The target, an XRE family transcriptional regulator from Enterobacterales: MERSKEYDFEVGSDNVFSDLNLPNSESLKLKADLAIQIITTIKKMGLNQAEAGKRMHLPQARVSALYNGKFFNMSEKKLMDCLNRLGYDIEIVVKPSHEFLGRRTLFIPAHS

The starting binder, a nanobody: EVQLVESGGGLVQAGGSLRLSCVASGITFDIDFMAWYRQPPGNERDWVATIAGSIKIYADSVKGRFTVSRDNAKNTLYLQMNSLEPEDTATYYCWDYLNGIWGQGTLVTVSS

Structure prediction before any mutation:
């Protein structure tokens, strides 16, 4: 019974030591940026969570989980699918890195 | 119109601390979804930290030294920077995910 909630244990909670012991947060940034873009898009469209769920083919409970920061259980592919359903094209650009190990980042231009 | 104004930058010796503030003003603002970036002299703007709801994530280069926080009553985002190194020298910007807006930046110079 306790295991279903421990998948959702926090990142950035009141427990500072838990935050310091989490996996590489930089590797989690892409999921966070995708999730935040989904949430901000829903807000700009004026959709409630039930309507957003229909658009994204997600149960309302999963949409509520996104708002509460519980997006680490969703794959990057699923998060990108959600953005596609909200009307975004996603373009992947591969370029050489100046670093020893390359990174994946989400680029969303500032609104002009 | 939303505006972000960073402050708290300055000259500090290595090992020192600074606290940056980013005050948000305007008709639309959601302090729950914000980030800090920095641009070292002559380099690209780099991600530092993101706050998303209850979640806080940090770039590996600052994890354990920097802490992001917010004061909703003041519409202010903070970055507490401890154990500063010369490599932390940069102009620091806050970013508002909802409106896609940058602040003007505040310069931090860390000398040996």
């Amino acid at each position: 019974m306790e295991r279903s909630k421990e998948y959702d244990f926090e990142v950035g909670s009141d427990n500072v030591f838990s935050d310091l012991n989490l996996p590489n947060s930089e590797s989690l940034k892409l999921k966070a940026d995708l999730a935040i873009q989904i949430i901000t898009t829903i807000k700009k469209m004026g959709l409630n969570q039930a309507e957003a769920g229909k658009r994204m083919h997600l149960p309302q409970a999963r949409v509520s989980a996104l708002y509460n920061g519980k997006f680490f259980n969703m794959s990057e592919k699923k998060l990108m699918d959600c953005l596609n359903r909200l009307g975004y094209d996603i373009e992947i650009v591969v370029k050489p890195s100046h670093e020893f190990l390359g990174r994946r980042t989400l680029f969303i231009p500032a609104h002009s | 119109e939303v505006q972000l104004v960073e402050s708290g930058g300055g000259l500090v010796q290595a090992g020192g601390s600074l606290r940056l503030s980013c005050v948000a003003s305007g008709i639309t603002f959601d302090i729950d979804f914000m980030a800090w970036y920095r641009q070292p002299p002559g380099n690209e703007r780099d991600w530092v930290a993101t706050i998303a709801g209850s979640i806080k994530i940090y770039a590996d280069s600052v994890k354990g030294r920097f802490t992001v926080s917010r004061d909703n009553a003041k519409n202010t985002l903070y970055l507490q920077m401890n154990s500063l190194e010369p490599e932390d020298t940069a102009t620091y910007y806050c970013w508002d995910y909802l409106n896609g807006i940058w602040g003007q930046g505040t310069l931090v110079t860390v000398s040996s």

The site is largely helical, with adjoining loops. At its centre, the target's Ile36 meets the binder's Phe33, Ala52 and Tyr97, and Tyr97 also hydrogen-bonds to the target's Asp33. The binder's CDR2 reaches the target's Lys29, Gly69 and Phe72, while CDR3 extends to Thr40, Lys44, Ala110 and His111. Residues are numbered sequentially along each chain, without an antibody numbering scheme.

All structures and binding effects described here are predicted by computation, and none is measured. Every mutation is in the binder and is made in the parent sequence, the best design up to that point.

## Mutant 1: position 55

The mutation is isoleucine 55 to valine, in CDR2, where the isoleucine rests against the target's Gly69 and Phe72. Predicted binding decreases, and the parent sequence is retained. The mutant has no reliable placement on the target. Valine is one carbon shorter and may fall short of this loop.

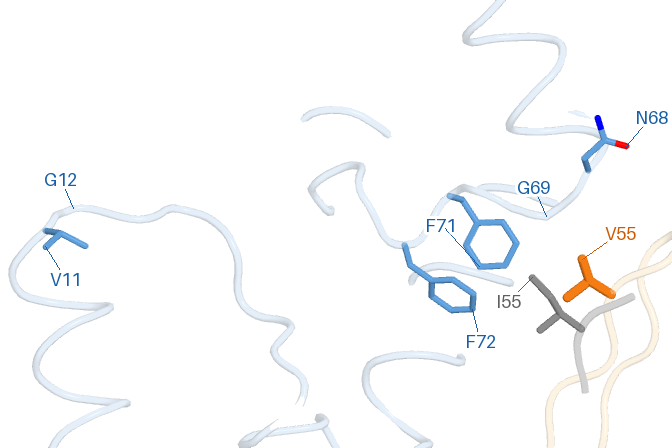
Isoleucine 55 to valine near the target's Gly69 and Phe72, with the old side chain gray, the new one orange and target residues blue. In every panel, a dashed line is a polar contact in that particular model; the discussion ignores those that don't recur across predictions.

## Mutant 2: positions 33, 53 and 56

This mutant combines phenylalanine 33 to tyrosine in CDR1 with glycine 53 to serine and lysine 56 to isoleucine in CDR2. Phe33 lies against the target's Ile36 and Ile39, Gly53 has no lasting contact, and Lys56 grazes Val11. The prediction is an improved binder, which becomes the parent sequence.

Tyr33 keeps the hydrophobic contacts, and both it and Ser53 hydrogen-bond to the backbone of the target's Tyr67. Ser53 also meets Asn68, while Ile56 makes no lasting contact. The binder shifts, and its Trp47 loses its packing against the target's Glu26. The new hydroxyls plausibly help by satisfying exposed backbone, though no mutation is tested alone.

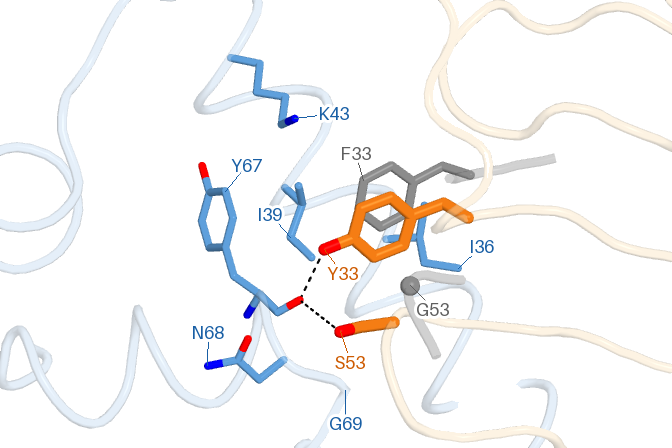
Phenylalanine 33 to tyrosine and glycine 53 to serine, with the target's Ile36, Ile39, Tyr67 and Asn68.

## Mutant 3: positions 30, 33 and 97

The mutations are aspartate 30 to glutamate, tyrosine 33 to tryptophan and tyrosine 97 to phenylalanine. Asp30, in CDR1, now only brushes the target's Lys43. Tyr33 contacts Ile36, Ile39 and the Tyr67 backbone, and Tyr97, in CDR3, contacts Asp33 and Ile36. The modelled grip is far looser than before, and no dependable complex emerges. Both tyrosine hydroxyls are gone, and either loss could contribute.

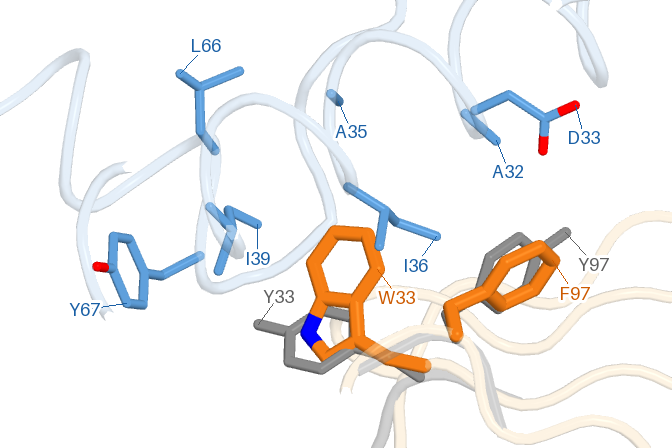
Tyrosine 33 to tryptophan and tyrosine 97 to phenylalanine, overlaid on the parent pose near the target's Asp33, Ile36 and Tyr67.

## Mutant 4: position 100

Glycine 100 to arginine alters a CDR3 residue that has no persistent target contact in the current parent sequence. The predicted interaction becomes much weaker, with the binder's position unresolved. The contacts offer no explanation, although replacing glycine can restrict the shapes a loop adopts.

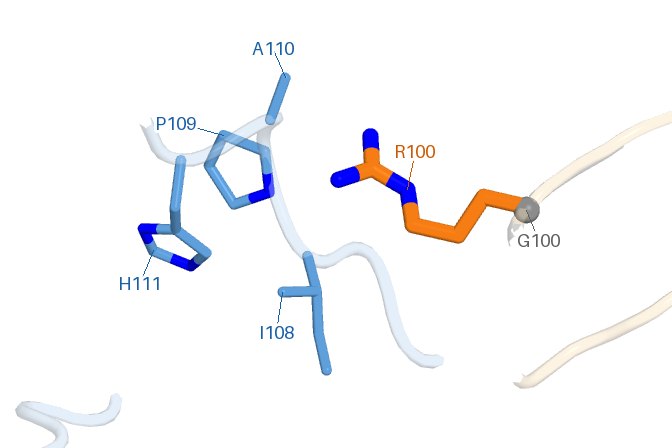
Glycine 100 to arginine, overlaid on the parent pose beside the target's Ile108 to His111.

## Mutant 5: positions 53, 54 and 57

CDR2 receives serine 53 to arginine, serine 54 to threonine and isoleucine 57 to proline. The serines hydrogen-bond to the target backbone at Tyr67 and Asn68 respectively, and Ile57 lies against Leu28 and Phe72. Together the mutations are expected to loosen binding greatly, and no credible pose results. Arginine may crowd the target and proline may distort the binder's backbone, but their effects cannot be separated.

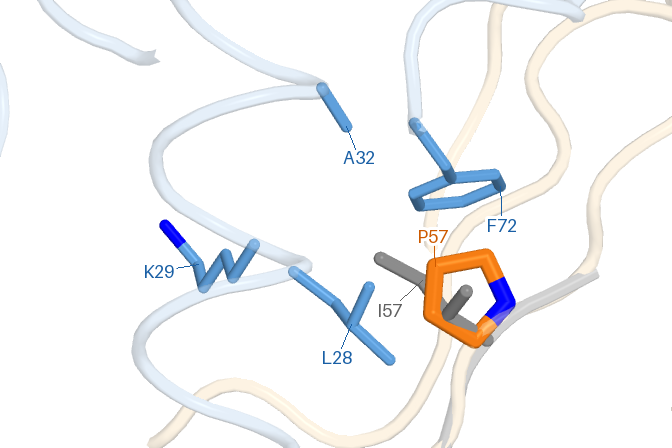
Isoleucine 57 to proline, overlaid on the parent pose near the target's Leu28 and Phe72.

## Mutant 6: position 97

Tyrosine 97 to phenylalanine is now made alone, at the residue that hydrogen-bonds to the target's Asp33 and covers Ile36. Predicted binding falls sharply, and the mutant cannot be placed with confidence. Only the hydroxyl is removed, which suggests that its bond to the Asp33 carboxylate is an important anchor.

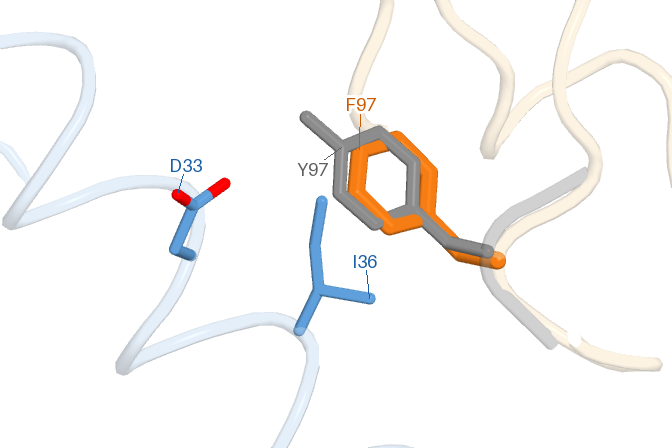
Tyrosine 97 to phenylalanine, overlaid on the parent pose with the target's Asp33 and Ile36.

## Mutant 7: position 97

Tyrosine 97 to isoleucine puts a branched aliphatic side chain where the phenol meets the target's Asp33 and Ile36. The computed result is a severely impaired binder with no settled pose. Isoleucine could suit a hydrophobic neighbour such as Ile36, but it offers Asp33 no hydrogen bond.

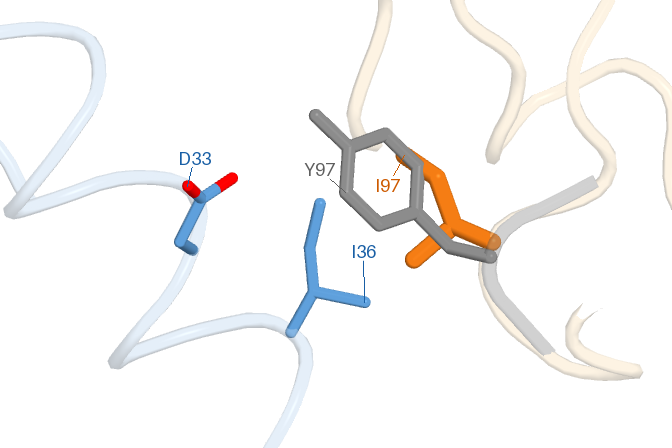
Tyrosine 97 to isoleucine, overlaid on the parent pose with the target's Asp33 and Ile36.

## Mutant 8: positions 33, 52 and 55

This mutant carries tyrosine 33 to leucine, alanine 52 to glutamine and isoleucine 55 to tryptophan. Tyr33 contacts the target's Ile36, Ile39 and Tyr67, Ala52 sits against Ile36 and Phe71, and Ile55 against Gly69 and Phe72. The predicted hold is far looser, and the arrangement of the complex is uncertain. Added bulk in CDR2 and the loss of the Tyr33 hydroxyl are both plausible causes.

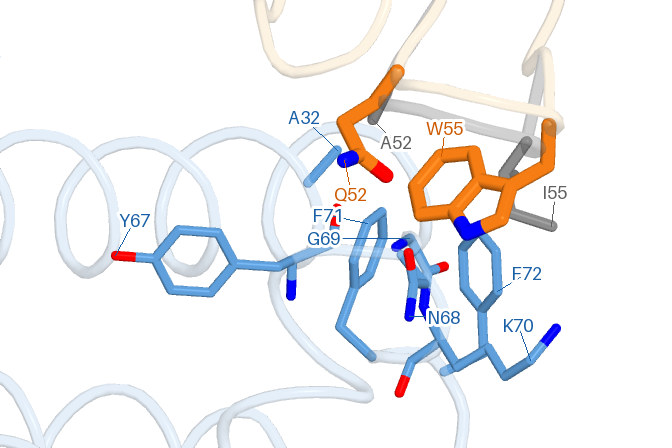
Isoleucine 55 to tryptophan and alanine 52 to glutamine, overlaid on the parent pose near the target's Gly69, Phe71 and Phe72.

## Mutant 9: position 54

Serine 54 to glycine changes a CDR2 residue that hydrogen-bonds to the backbone of the target's Asn68. Relative to the parent sequence, the modelled interaction is much weaker, and no trustworthy pose is found. Glycine may make the loop too flexible, besides removing the hydroxyl.

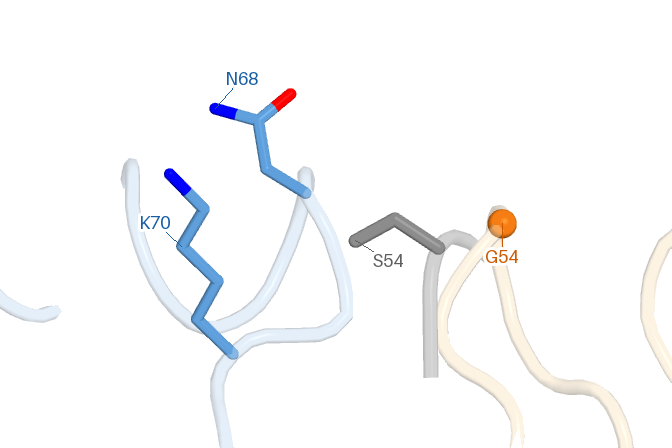
Serine 54 to glycine, with the target's Asn68 and Lys70.

## Mutant 10: positions 33, 54 and 55

The mutations are tyrosine 33 to phenylalanine, serine 54 to proline and isoleucine 55 to threonine. The original residues contact the target's Ile36, Ile39 and Tyr67, its Asn68, and its Gly69 and Phe72, respectively. The combination is predicted to loosen binding greatly and leaves the pose undetermined. Phe33 is compatible with the starting complex, so suspicion falls more on the proline or the shorter, polar threonine, though neither is isolated.

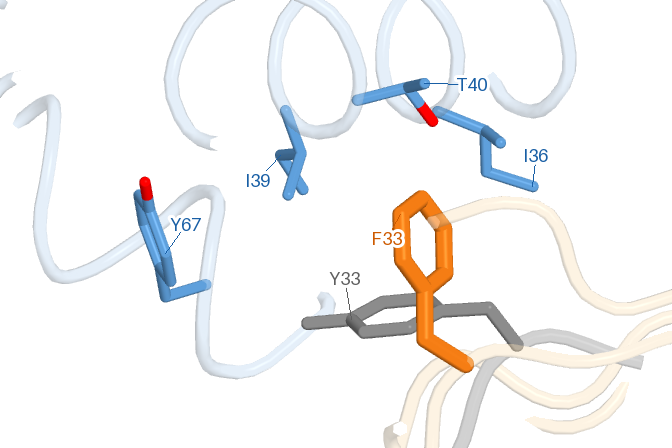
Tyrosine 33 to phenylalanine, with the target's Ile36, Ile39 and Tyr67.

## Mutant 11: position 52

Alanine 52 to serine adds a hydroxyl to the methyl group lying against the target's Ile36 and Phe71. Computed binding decreases steeply, with no reliable complex. A polar group is probably costly to bury between these hydrophobic side chains.

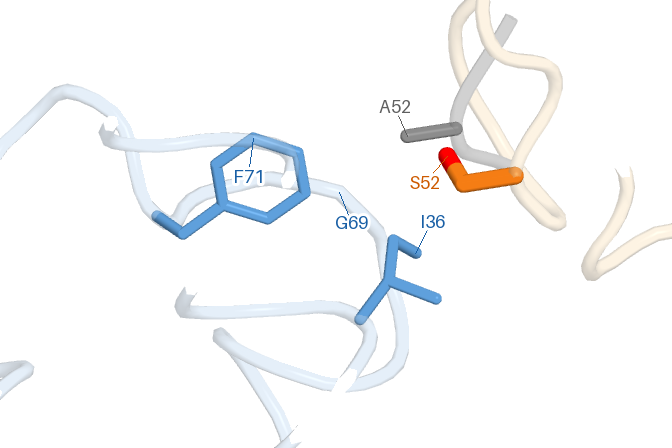
Alanine 52 to serine, with the target's Ile36, Gly69 and Phe71.

## Mutant 12: position 97

Tyrosine 97 to tryptophan enlarges the ring that contacts the target's Asp33 and Ile36. The prediction is a much poorer binder whose placement is unclear. Tryptophan can donate a hydrogen bond, but its donor is probably in the wrong place for Asp33.

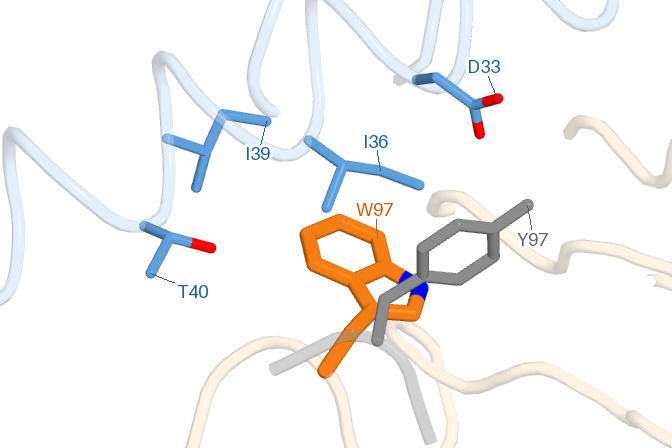
Tyrosine 97 to tryptophan, with the target's Asp33, Ile36 and Thr40.

## Mutant 13: position 97

Tyrosine 97 to leucine places a smaller, nonpolar residue opposite the target's Asp33 and Ile36. The expected grip is far looser, again without a convincing pose. As with phenylalanine and isoleucine, hydrophobicity seems unable to replace the bond to Asp33.

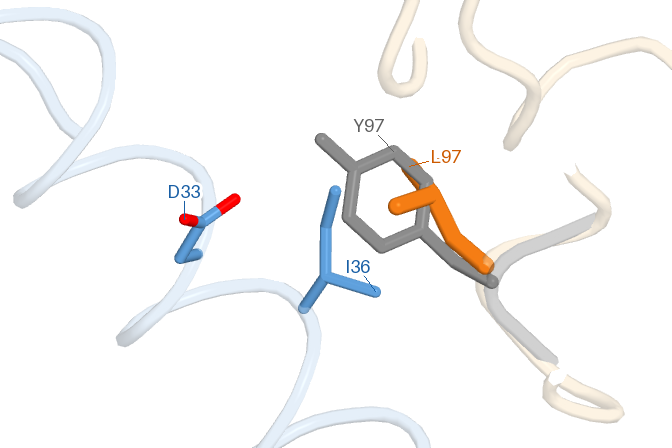
Tyrosine 97 to leucine, overlaid on the parent pose with the target's Asp33 and Ile36.

## Mutant 14: position 54

Serine 54 to glutamine lengthens the polar residue bonded to the target's Asn68 backbone. The predicted interaction is neither clearly stronger nor weaker, and the parent sequence stays. The binder shifts, and Gln54 only skims Asn68. The hydrogen bond therefore appears dispensable, making flexibility the likelier explanation for the glycine result.

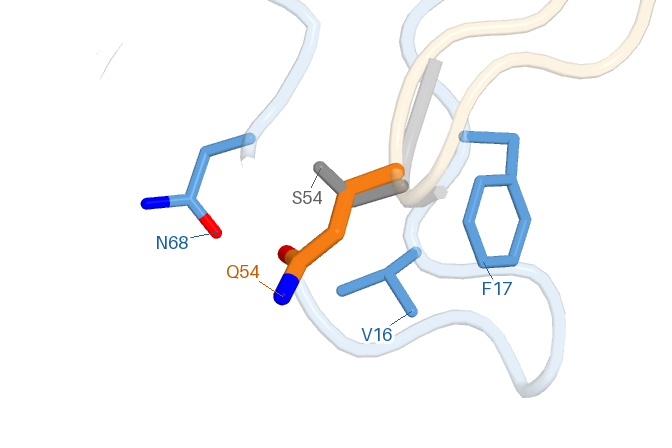
Serine 54 to glutamine near the target's Val16, Phe17 and Asn68, with the parent binder overlaid on the new pose.

## Mutant 15: positions 28, 29 and 100

Threonine 28 to serine and phenylalanine 29 to alanine, in CDR1, accompany glycine 100 to arginine. None of the original residues has a lasting target contact. The mutations are predicted to tighten binding greatly, and this mutant becomes the parent sequence.

The pose shifts, and Arg100 lies along the target's Ile108, Ala110 and His111. It hydrogen-bonds to His111, including backbone to backbone, despite the nearby positive charge of the target's Lys44. Ser28 and Ala29 make no steady contact. Since arginine alone is strongly unfavorable in mutant 4, one or both CDR1 mutations may act indirectly, allowing a pose in which it fits.

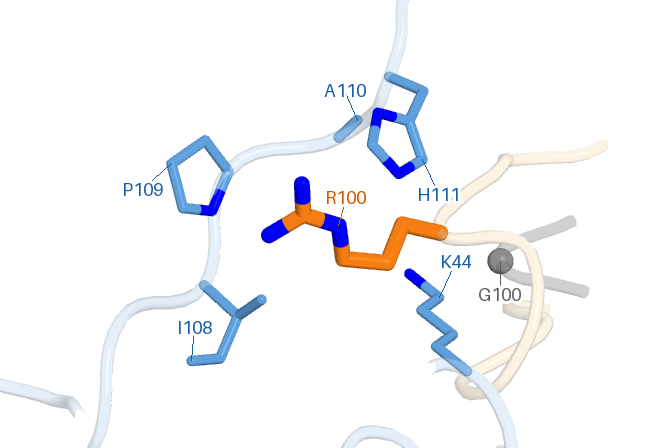
Glycine 100 to arginine, with the target's Lys44, Ile108, Ala110 and His111.

## Mutant 16: positions 54, 55 and 97

This mutant combines serine 54 to glycine, isoleucine 55 to leucine and tyrosine 97 to tryptophan. Ser54 bonds to the target's Asn68 backbone, Ile55 touches Gly69, and Tyr97 contacts Asp33 and Ile36. Predicted binding decreases greatly.

Gly54 scarcely reaches Asn68, Leu55 meets Gly69 and Phe71, and Trp97 lies against Asp33, Ile36 and Ile108 without the hydrogen bond. The binder's framework Tyr37 also loses its bond to the target's Lys29. The extra packing apparently fails to compensate, consistent with the earlier single mutations to Gly54 and Trp97.

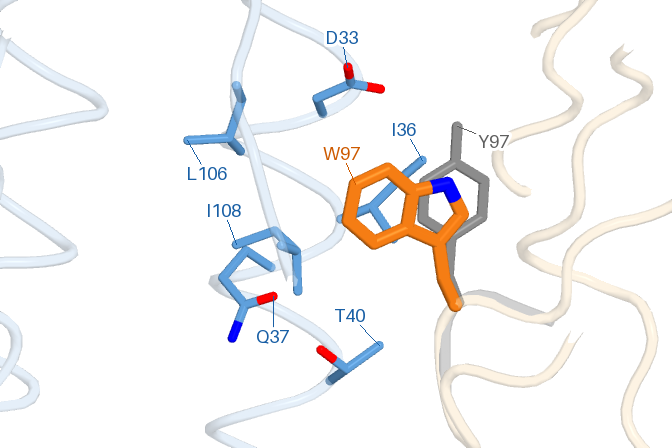
Tyrosine 97 to tryptophan, with the target's Asp33, Ile36 and Ile108.

## Mutant 17: positions 33, 58 and 97

The mutations are tyrosine 33 to histidine, tyrosine 58 to glutamine and tyrosine 97 to arginine. Tyr33 and Tyr97 share the target's Ile36 and bond to Tyr67 and Asp33 respectively, while Tyr58, in CDR2, brushes Ser25. The modelled binder is severely impaired and has no dependable pose. Arginine could in principle pair with Asp33, but the more polar replacements probably cover Ile36 poorly.

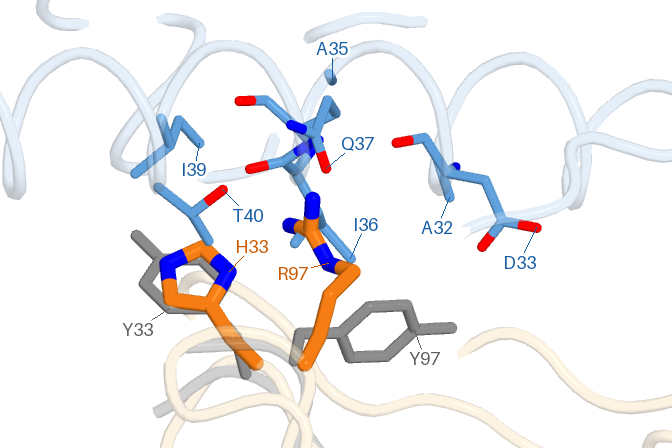
Tyrosine 97 to arginine and tyrosine 33 to histidine, overlaid on the parent pose near the target's Asp33, Ile36 and Ile39.

## Mutant 18: position 50

Threonine 50 to valine exchanges a hydroxyl for a methyl group at a CDR2 position in light contact with the target's Ala32 and Ile36. The predicted grip is tighter than before, and the mutation is carried forward.

Val50 rests against the target's Lys29. In the binder's framework, Asp46 gains a salt bridge to the target's Arg103, and Trp47 a hydrogen bond to Glu26. Valine probably suits the hydrocarbon stem of the lysine and lets the neighbouring framework settle against the target.

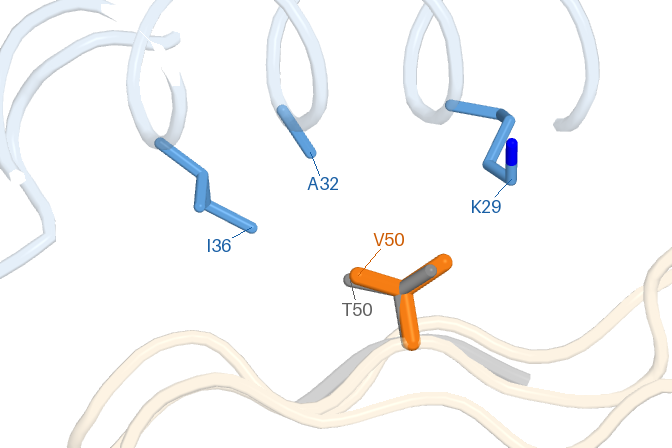
Threonine 50 to valine, with the target's Lys29, Ala32 and Ile36.

## Mutant 19: position 59

Alanine 59 to tyrosine enlarges a CDR2 residue that grazes the target's Ser25. The computed interaction is about as strong as before, and the parent sequence is retained. Tyr59 only brushes Ser25 and Glu26, while the binder's Trp47 loses its packing and hydrogen bond with Glu26. This peripheral position seems to accept bulk without profiting from it.

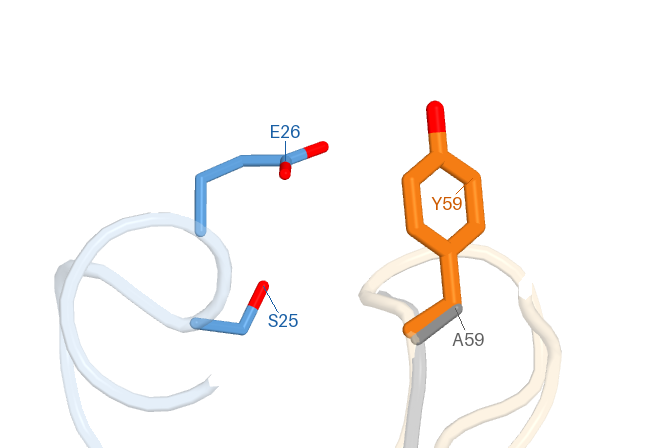
Alanine 59 to tyrosine, with the target's Ser25 and Glu26.

## The final design and the target's preferences

The best design overall is mutant 18: EVQLVESGGGLVQAGGSLRLSCVASGISADIDYMAWYRQPPGNERDWVAVIASSIIIYADSVKGRFTVSRDNAKNTLYLQMNSLEPEDTATYYCWDYLNRIWGQGTLVTVSS

It differs from the start at Ser28, Ala29, Tyr33, Val50, Ser53, Ile56 and Arg100. Its predicted binding is far stronger, and its interface is modelled with confidence.

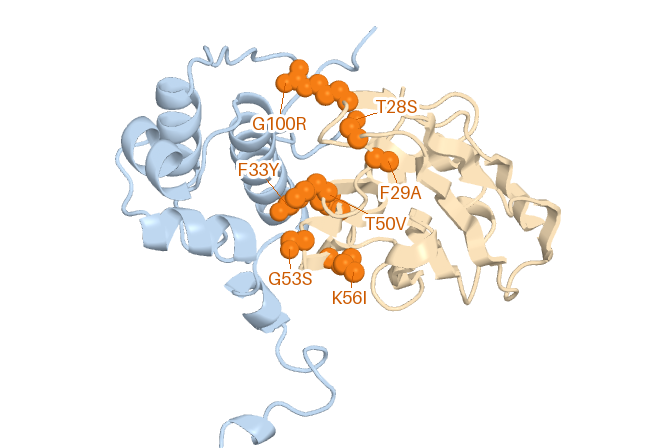
The final complex, with the target pale blue, the binder pale orange and side chains that differ from the start as orange spheres.

The predictions favor a binder that surrounds the target's Ile36 with Tyr33, Ala52 and Tyr97. Position 97 needs a ring with a hydroxyl that reaches Asp33, and no replacement tried is tolerated. Position 52 appears to need a small nonpolar residue. Tyr33 is supported only in combination with Ser53 and Ile56, and the bonds to the Tyr67 backbone are not evident in the final model.

Around this centre, the models favor hydrophobic side chains at binder positions 50, 55 and 57, facing the target's Lys29, Phe72 and Leu28. The framework adds polar contacts from Tyr37, Asp46, Trp47 and Asp60 to the target's Lys29, Arg103, Glu26 and Ser25. Arg100 engages the target's C-terminal loop, but is favored only together with the mutations at 28 and 29. Glutamine at 54 and tyrosine at 59 make little predicted difference. The changes to avoid are replacing Tyr97, adding polarity at 52, shortening Ile55 and placing glycine at 54.